Designing a minibinder for a plant U-box domain

How can a small protein grip a surface where nonpolar side chains lie among charged groups and exposed backbone? It has to cover the greasy parts while compensating any polar groups it takes out of water. The surface here belongs to the U-box domain of putative U-box domain-containing protein 46 from Arabidopsis thaliana.

Target sequence: EVPKEFICTLSNTIMIEPVIIASGQTYEKRYITEWLKHERTCPKTKQVLSHRLWIPNHLISDLITQWCLVNKYD

Starting minibinder, 89 residues: GLSEKTKTMENAVIFFKALGMSDKDVEEHKKIIAKNDLVKDAEITLIIGDKEIEFDVSGKSPEEIKEDIRKLKEEYKDDPAFIEFFKNQ

Predicted structure:
């Protein structure tokens, strides 16, 4: 079905705007942004992050887009 | 000349150093960026208090990146969230 690596563990939905944080983990932008306003930890690993930042994960975004087109997922 | 990916990675390193990241943290961030092929359009967003602050490091000179950080620090120099962000890095 939907590959688990395309699902954000904070939102439990397929990611529309995947972003990667300082731990190397990828999350849905709006959910991790709200998390980082209140927490300095990675939600998955619980480790303290060096910085509260994120960078767009274009690789995963492209893979999700491709998967959705091939599988006619809306 | 050097590829766009090499120049963008160099810019990301300059950005992280200007933020005050340790050499260890800079190296860890470089590995994350390289592993995930994130260098082409590196737009870095900082979460400081309630604010999302976006920086696009691609296509900028080192001087422009350092100036962006200087301007950020000056604009928010009295904001406790910004003071805490740069103090604890």
């Amino acid at each position: 079905e939907v590959p688990k690596e395309f699902i954000c563990t904070l939102s439990n939905t397929i990611m529309i705007e995947p972003v990667i944080i300082a731990s190397g983990q990828t999350y849905e932008k709006r959910y991790i942004t709200e998390w980082l306003k209140h927490e300095r930890t990675c939600p998955k690993t619980k480790q303290v992050l060096s910085h509260r930042l994120w960078i767009p994960n274009h690789l995963i975004s492209d893979l999700i887009t491709q998967w959705c087109l091939v599988n006619k997922y809306d | 000349g050097l590829s766009e990916k090499t120049k963008t990675m160099e810019n990301a390193v300059i950005f992280f150093k200007a933020l005050g990241m340790s050499d260890k943290d800079v190296e860890e961030h470089k590995k994350i960026i390289a592993k995930n092929d994130l260098v082409k359009d590196a737009e870095i967003t900082l979460i400081i208090g309630d604010k999302e602050i976006e920086f696009d490091v691609s296509g900028k000179s080192p001087e422009e990146i350092k100036e962006d950080i200087r301007k950020l620090k000056e604009e928010y120099k009295d904001d406790p969230a910004f003071i805490e962000f740069f103090k604890n890095q």

All structures and binding effects here are computed, and none of these binders has been made or assayed. Each mutant is built on the incumbent, the best design so far. Residues belong to the binder unless marked as the target's.

What happens on changing Gly1 to Ser, Lys5 to Glu, Ile14 to Val and Leu72 to Val, none of which steadily touches the target? The predicted effect is positive, and this mutant becomes the incumbent. The new residues make no steady contact either, and Leu38 leaves target Ile20, so the contacts do not explain the gain.

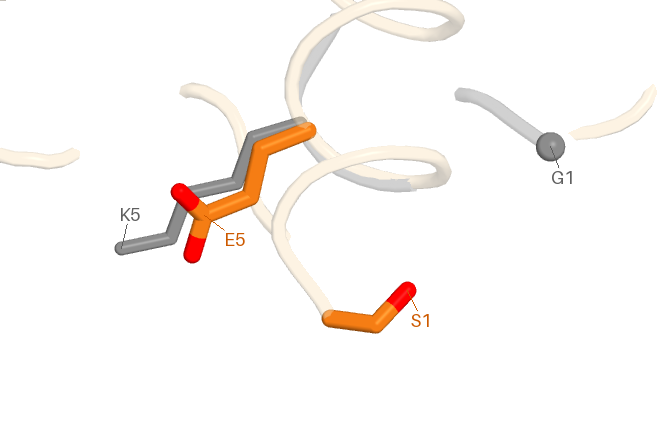
Gly1 to Ser and Lys5 to Glu, with the old binder overlaid on the new pose, old side chains gray and new ones orange; target residues, elsewhere blue, are too distant to appear. The close-ups each come from a single predicted structure, whose polar contacts are dashed; the description keeps to bonds found in a majority of the models.

Met21, in a loop, rests against target His51. What does Met21 to Phe do? By the model, the mutant is less likely to bind. The ring keeps target His51 and reaches target Leu53, but Gln89 loses a hydrogen bond to that histidine, which may outweigh the added packing.

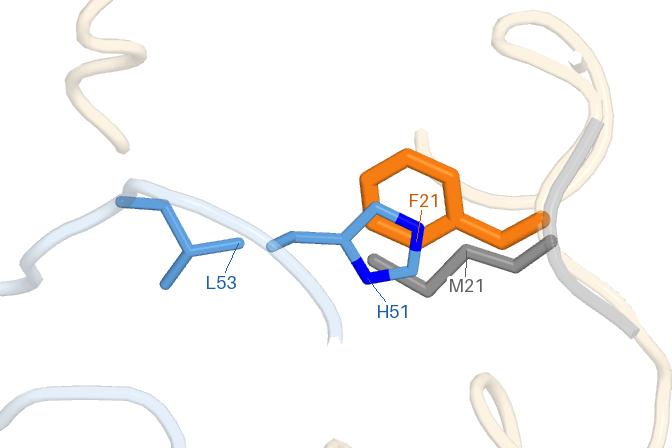
Met21 to Phe, with target His51 and Leu53.

How do Met21 to Thr, Glu43 to Pro, Ile44 to Phe and Asp50 to Thr fare together? The original residues meet target His51, Pro56, Ile55 and, faintly, Lys37, respectively. The set is computed to be strongly unfavorable. Those contacts persist, but the second helix loses packing against target Ala22, Leu53 and Ile55. Proline and a bulky ring in the first strand may disturb the fit.

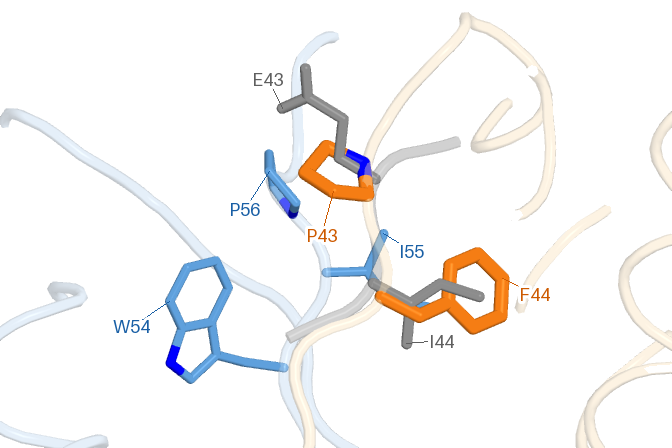
Glu43 to Pro and Ile44 to Phe, with target Trp54, Ile55 and Pro56.

Thr45, in the first strand, lies against target Trp54, and their backbones share a hydrogen bond. What follows from Thr45 to Asn? The predicted effect is negative. Both interactions survive, though Gln89 loses its bond to target His51. Threonine's branched side chain may support the strand better.

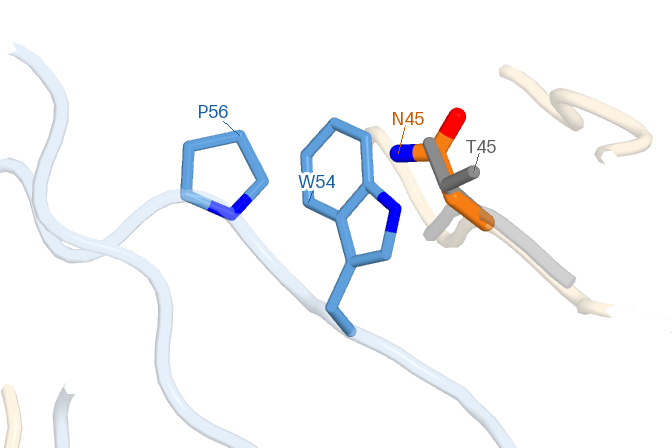
Thr45 to Asn, with target Trp54 and Pro56.

Ile32, on the second helix, covers target Ile20, Ala22 and Gly24. What if Ile32 to Glu is combined with Asp41 to Tyr, Ile44 to Met and Asp50 to Asn? Ile44 contacts target Ile55, while the aspartates graze target His58 and Lys37. The model finds this mutant far less likely to bind and cannot place it reliably. Charge on a nonpolar patch is one plausible cause among four changes.

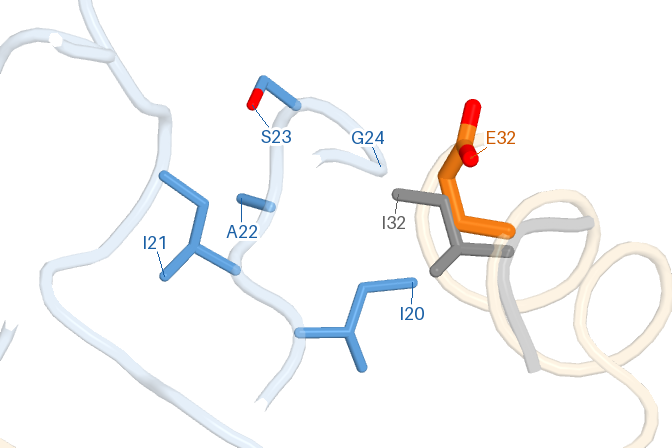
Ile32 to Glu, with target Ile20 through Gly24.

What about Ile32 to Ala alone, over the same target Ile20, Ala22 and Gly24? This is computed to be strongly unfavorable. Alanine only brushes target Gly24, and a new salt bridge from Lys40 to target Asp62 does not compensate. The patch appears to need a sizable nonpolar side chain.

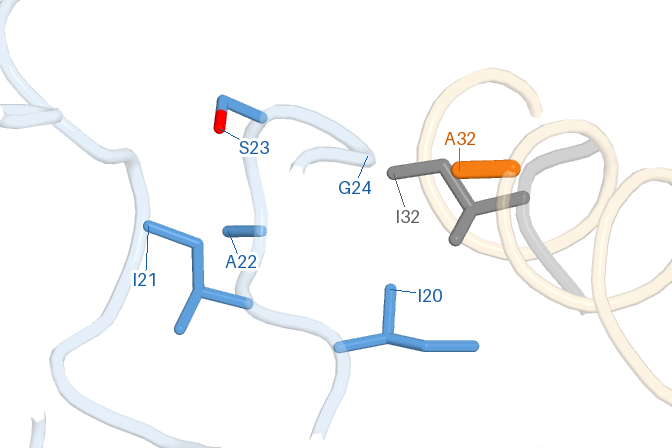
Ile32 to Ala, with target Ile20 through Gly24.

Glu43, Leu46 and Phe85 sit against target Pro56, Leu53 and His51, respectively, and Asp50 skims target Lys37. What comes of Glu43 to Ser, Leu46 to Phe, Asp50 to Ser and Phe85 to Trp? The predicted effect is sharply negative, and no dependable pose emerges. The larger rings may crowd the interface, but neither is tested alone.

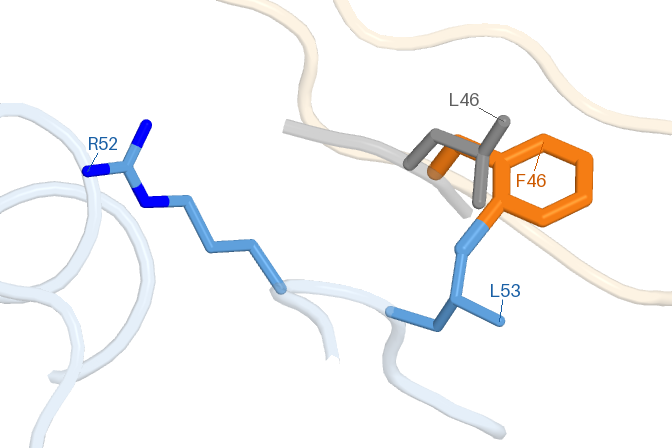
Leu46 to Phe, with target Arg52 and Leu53.

Suppose Glu43 to Ser, beside target Pro56, is paired with Phe85 to Tyr, on the fourth helix beside target His51. Which way does the prediction move? The mutant is more likely to bind, by the model, and becomes the incumbent. Both contacts remain, and Tyr85 adds a hydrogen bond to the backbone of target Arg52. Its hydroxyl is a likely contributor, although Ser43 may share the credit.

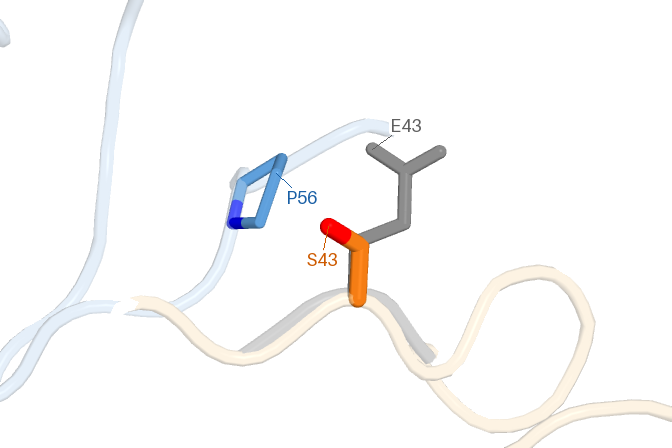
Glu43 to Ser, with target Pro56.

Ile32 now contacts target Ile20 and Gly24, and Glu52, in the second strand, meets target Thr33. What do Ile32 to Ser and Glu52 to Asn yield? The pair is computed to be unfavorable. Both shorter residues scarcely reach their partners, and Leu38 slips off target Ile55 and Asn57. Lost nonpolar bulk would fit the alanine result, though the two mutations cannot be separated.

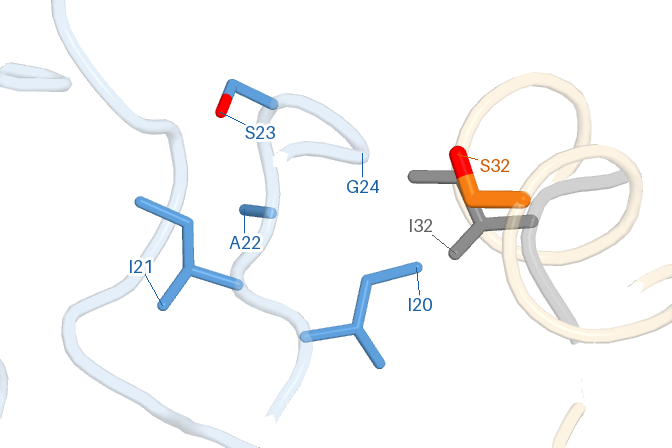
Ile32 to Ser, with target Ile20 through Gly24.

His29, on the second helix, leans on target Ala22. How does His29 to Ile compare? The predicted effect is about neutral, so the incumbent stays. Ile29 just grazes target Leu53 while Phe16 settles against that leucine, perhaps an even trade.

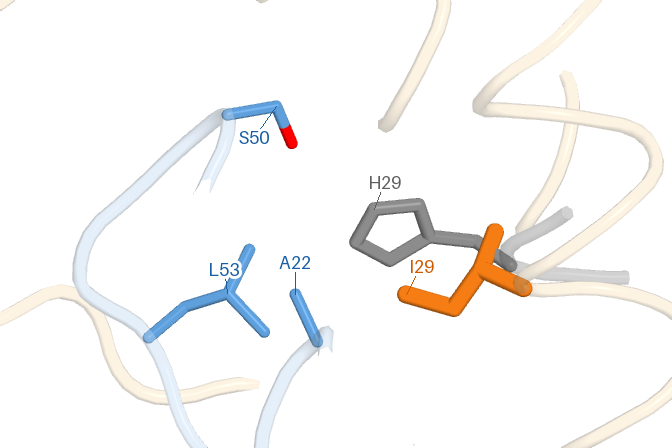
His29 to Ile, with target Ala22, Ser50 and Leu53.

Asn36 touches target Ile20, Leu38 target Ile55 and Asn57, Ile44 target Ile55, and Leu46 target Leu53. What results from Asn36 to His, Leu38 to Met, Ile44 to Trp and Leu46 to Arg? Binding becomes far less likely, by the model. The binder adopts a different pose, with His36 at target Pro3 and Glu5, Met38 and Trp44 around target Gln66, and Arg46 paired with target Asp62. The original nonpolar site probably cannot accommodate the added bulk and charge.

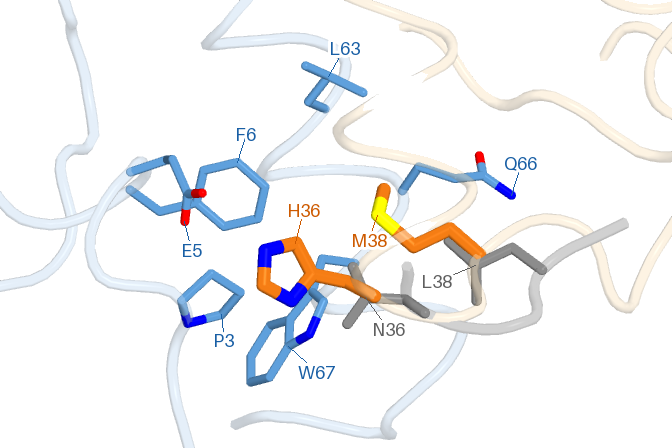
Leu38 to Met and Asn36 to His, with the old binder overlaid on the new pose, near target Pro3, Glu5, Phe6, Leu63, Gln66 and Trp67.

What is the effect of Phe16 to Leu, Leu19 to Tyr, Asn36 to Asp and Ser43 to Asn? Phe16 lightly touches target Leu53 and Ile55, Leu19 brushes target His51, and Asn36 and Ser43 rest on target Ile20 and Pro56. The combination is computed to be highly unfavorable. Without a trustworthy pose, contacts cannot identify the cause.

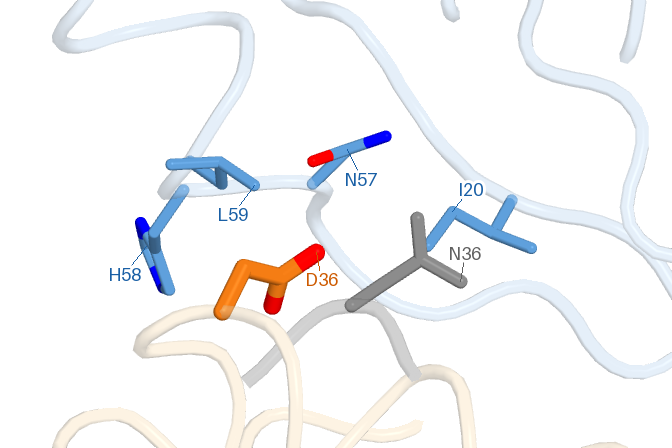
Asn36 to Asp, with target Ile20, Asn57, His58 and Leu59.

Ala42, in the loop before the first strand, has no lasting target contact. What does Ala42 to Leu do? The predicted effect is positive, and the mutation is carried forward. Leu42 reaches target Ile55, Ile44 gains target Leu53, and Asp41 forms a backbone hydrogen bond with target His58. The longer side chain probably buries more nonpolar surface and helps seat its neighbors.

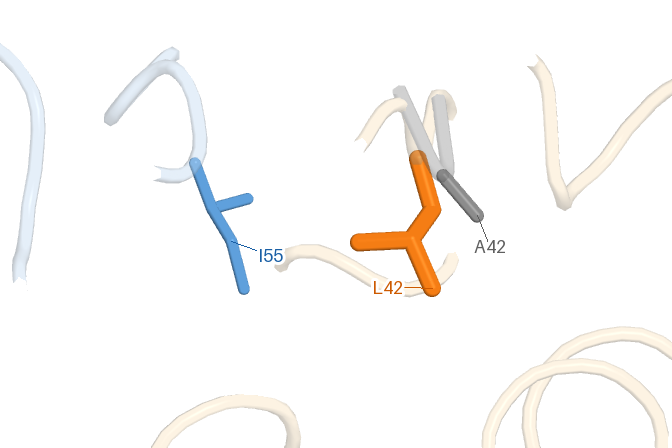
Ala42 to Leu, with target Ile55.

Ile47, in the first strand, nestles among target Leu36, Lys37, Arg52 and Trp54, bonding backbone to backbone with that arginine. What happens with Ile47 to Thr? By the model, this mutant is much less likely to bind. The hydrogen bond holds, but packing against target Arg52 and Trp54 disappears. Threonine seems too small and polar for the hollow.

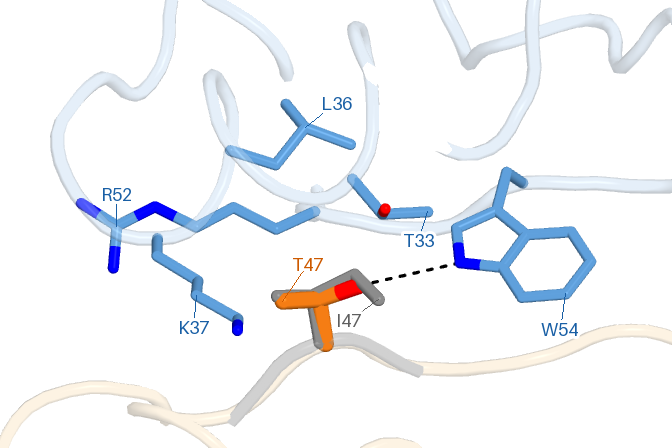
Ile47 to Thr, with target Thr33, Leu36, Lys37, Arg52 and Trp54.

Leu38 contacts target Ile55, Tyr85 engages target His51 and Arg52, and Phe16 and Gly49 skim target Leu53 and Lys37. How do Phe16 to Leu, Leu38 to Ala, Gly49 to Val and Tyr85 to Phe fare? Their predicted effect is strongly negative. Ala38 hardly reaches target Ile55, Leu42 loses it, and Phe85 cannot hydrogen-bond to target Arg52. These losses probably outweigh new contacts from Asn36 to target Ile20 and Asn57.

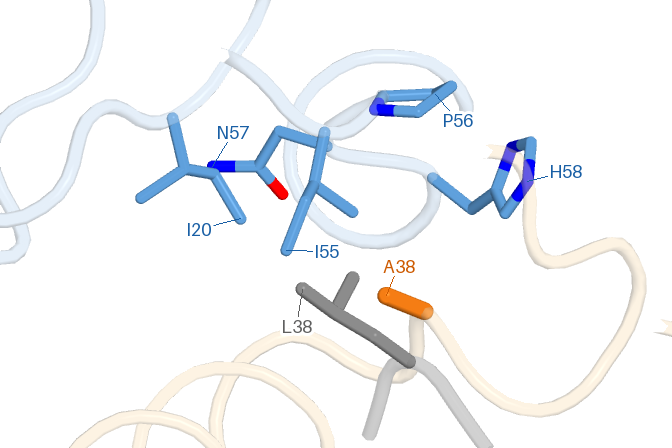
Leu38 to Ala, with target Ile20 and Ile55 through His58.

Leu42 lies on target Ile55 and Glu52 on target Thr33. What about Leu42 to Met with Glu52 to Gln? The model finds binding about equally likely, and the incumbent is retained. Each replacement keeps its partner, suggesting that similar size suffices and that the charge of Glu52 matters little.

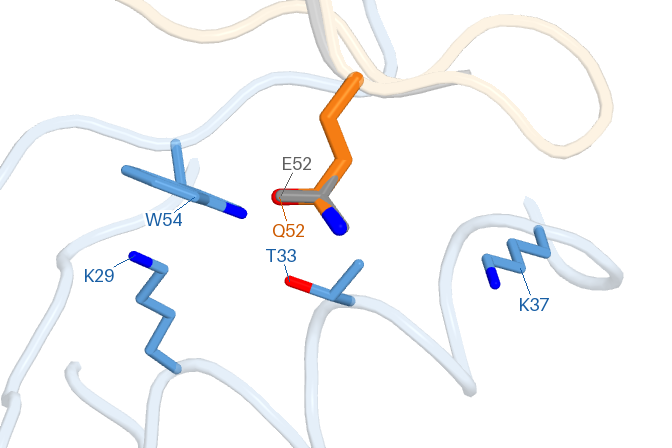
Glu52 to Gln, with target Lys29, Thr33, Lys37 and Trp54.

The best design overall carries Gly1 to Ser, Lys5 to Glu, Ile14 to Val, Ala42 to Leu, Glu43 to Ser, Leu72 to Val and Phe85 to Tyr. By the model, it is far more likely to bind than the start, and its interface is predicted with confidence.

Final sequence: SLSEETKTMENAVVFFKALGMSDKDVEEHKKIIAKNDLVKDLSITLIIGDKEIEFDVSGKSPEEIKEDIRKVKEEYKDDPAFIEYFKNQ

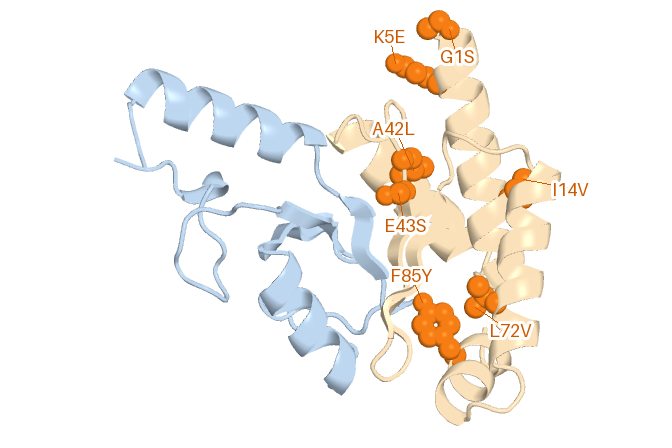
The final complex, with the target pale blue, the binder pale orange and side chains that differ from the start as orange spheres.

For this target, the predictions favor a strand whose Thr45 and Ile47 pair with the backbone of target Trp54 and Arg52, surrounded by aliphatic side chains. Single mutations best support isoleucine at binder position 47, isoleucine at 32 over target Ile20, Ala22 and Gly24, threonine at 45, and leucine at 42 against target Ile55, where methionine also appears tolerated. Ile33, Leu38, Ile44 and Leu46 complete the cover over target Leu53 and Ile55. Tyrosine at binder position 85 offers a ring to target His51 and a hydrogen bond to the backbone of target Arg52, though its support comes from combined mutations.

The predictions disfavor small or polar residues at binder positions 32 and 47, asparagine at 45 and phenylalanine at 21. Less certainly, they argue against proline or large rings in the first strand, and against charge facing the target's nonpolar patches.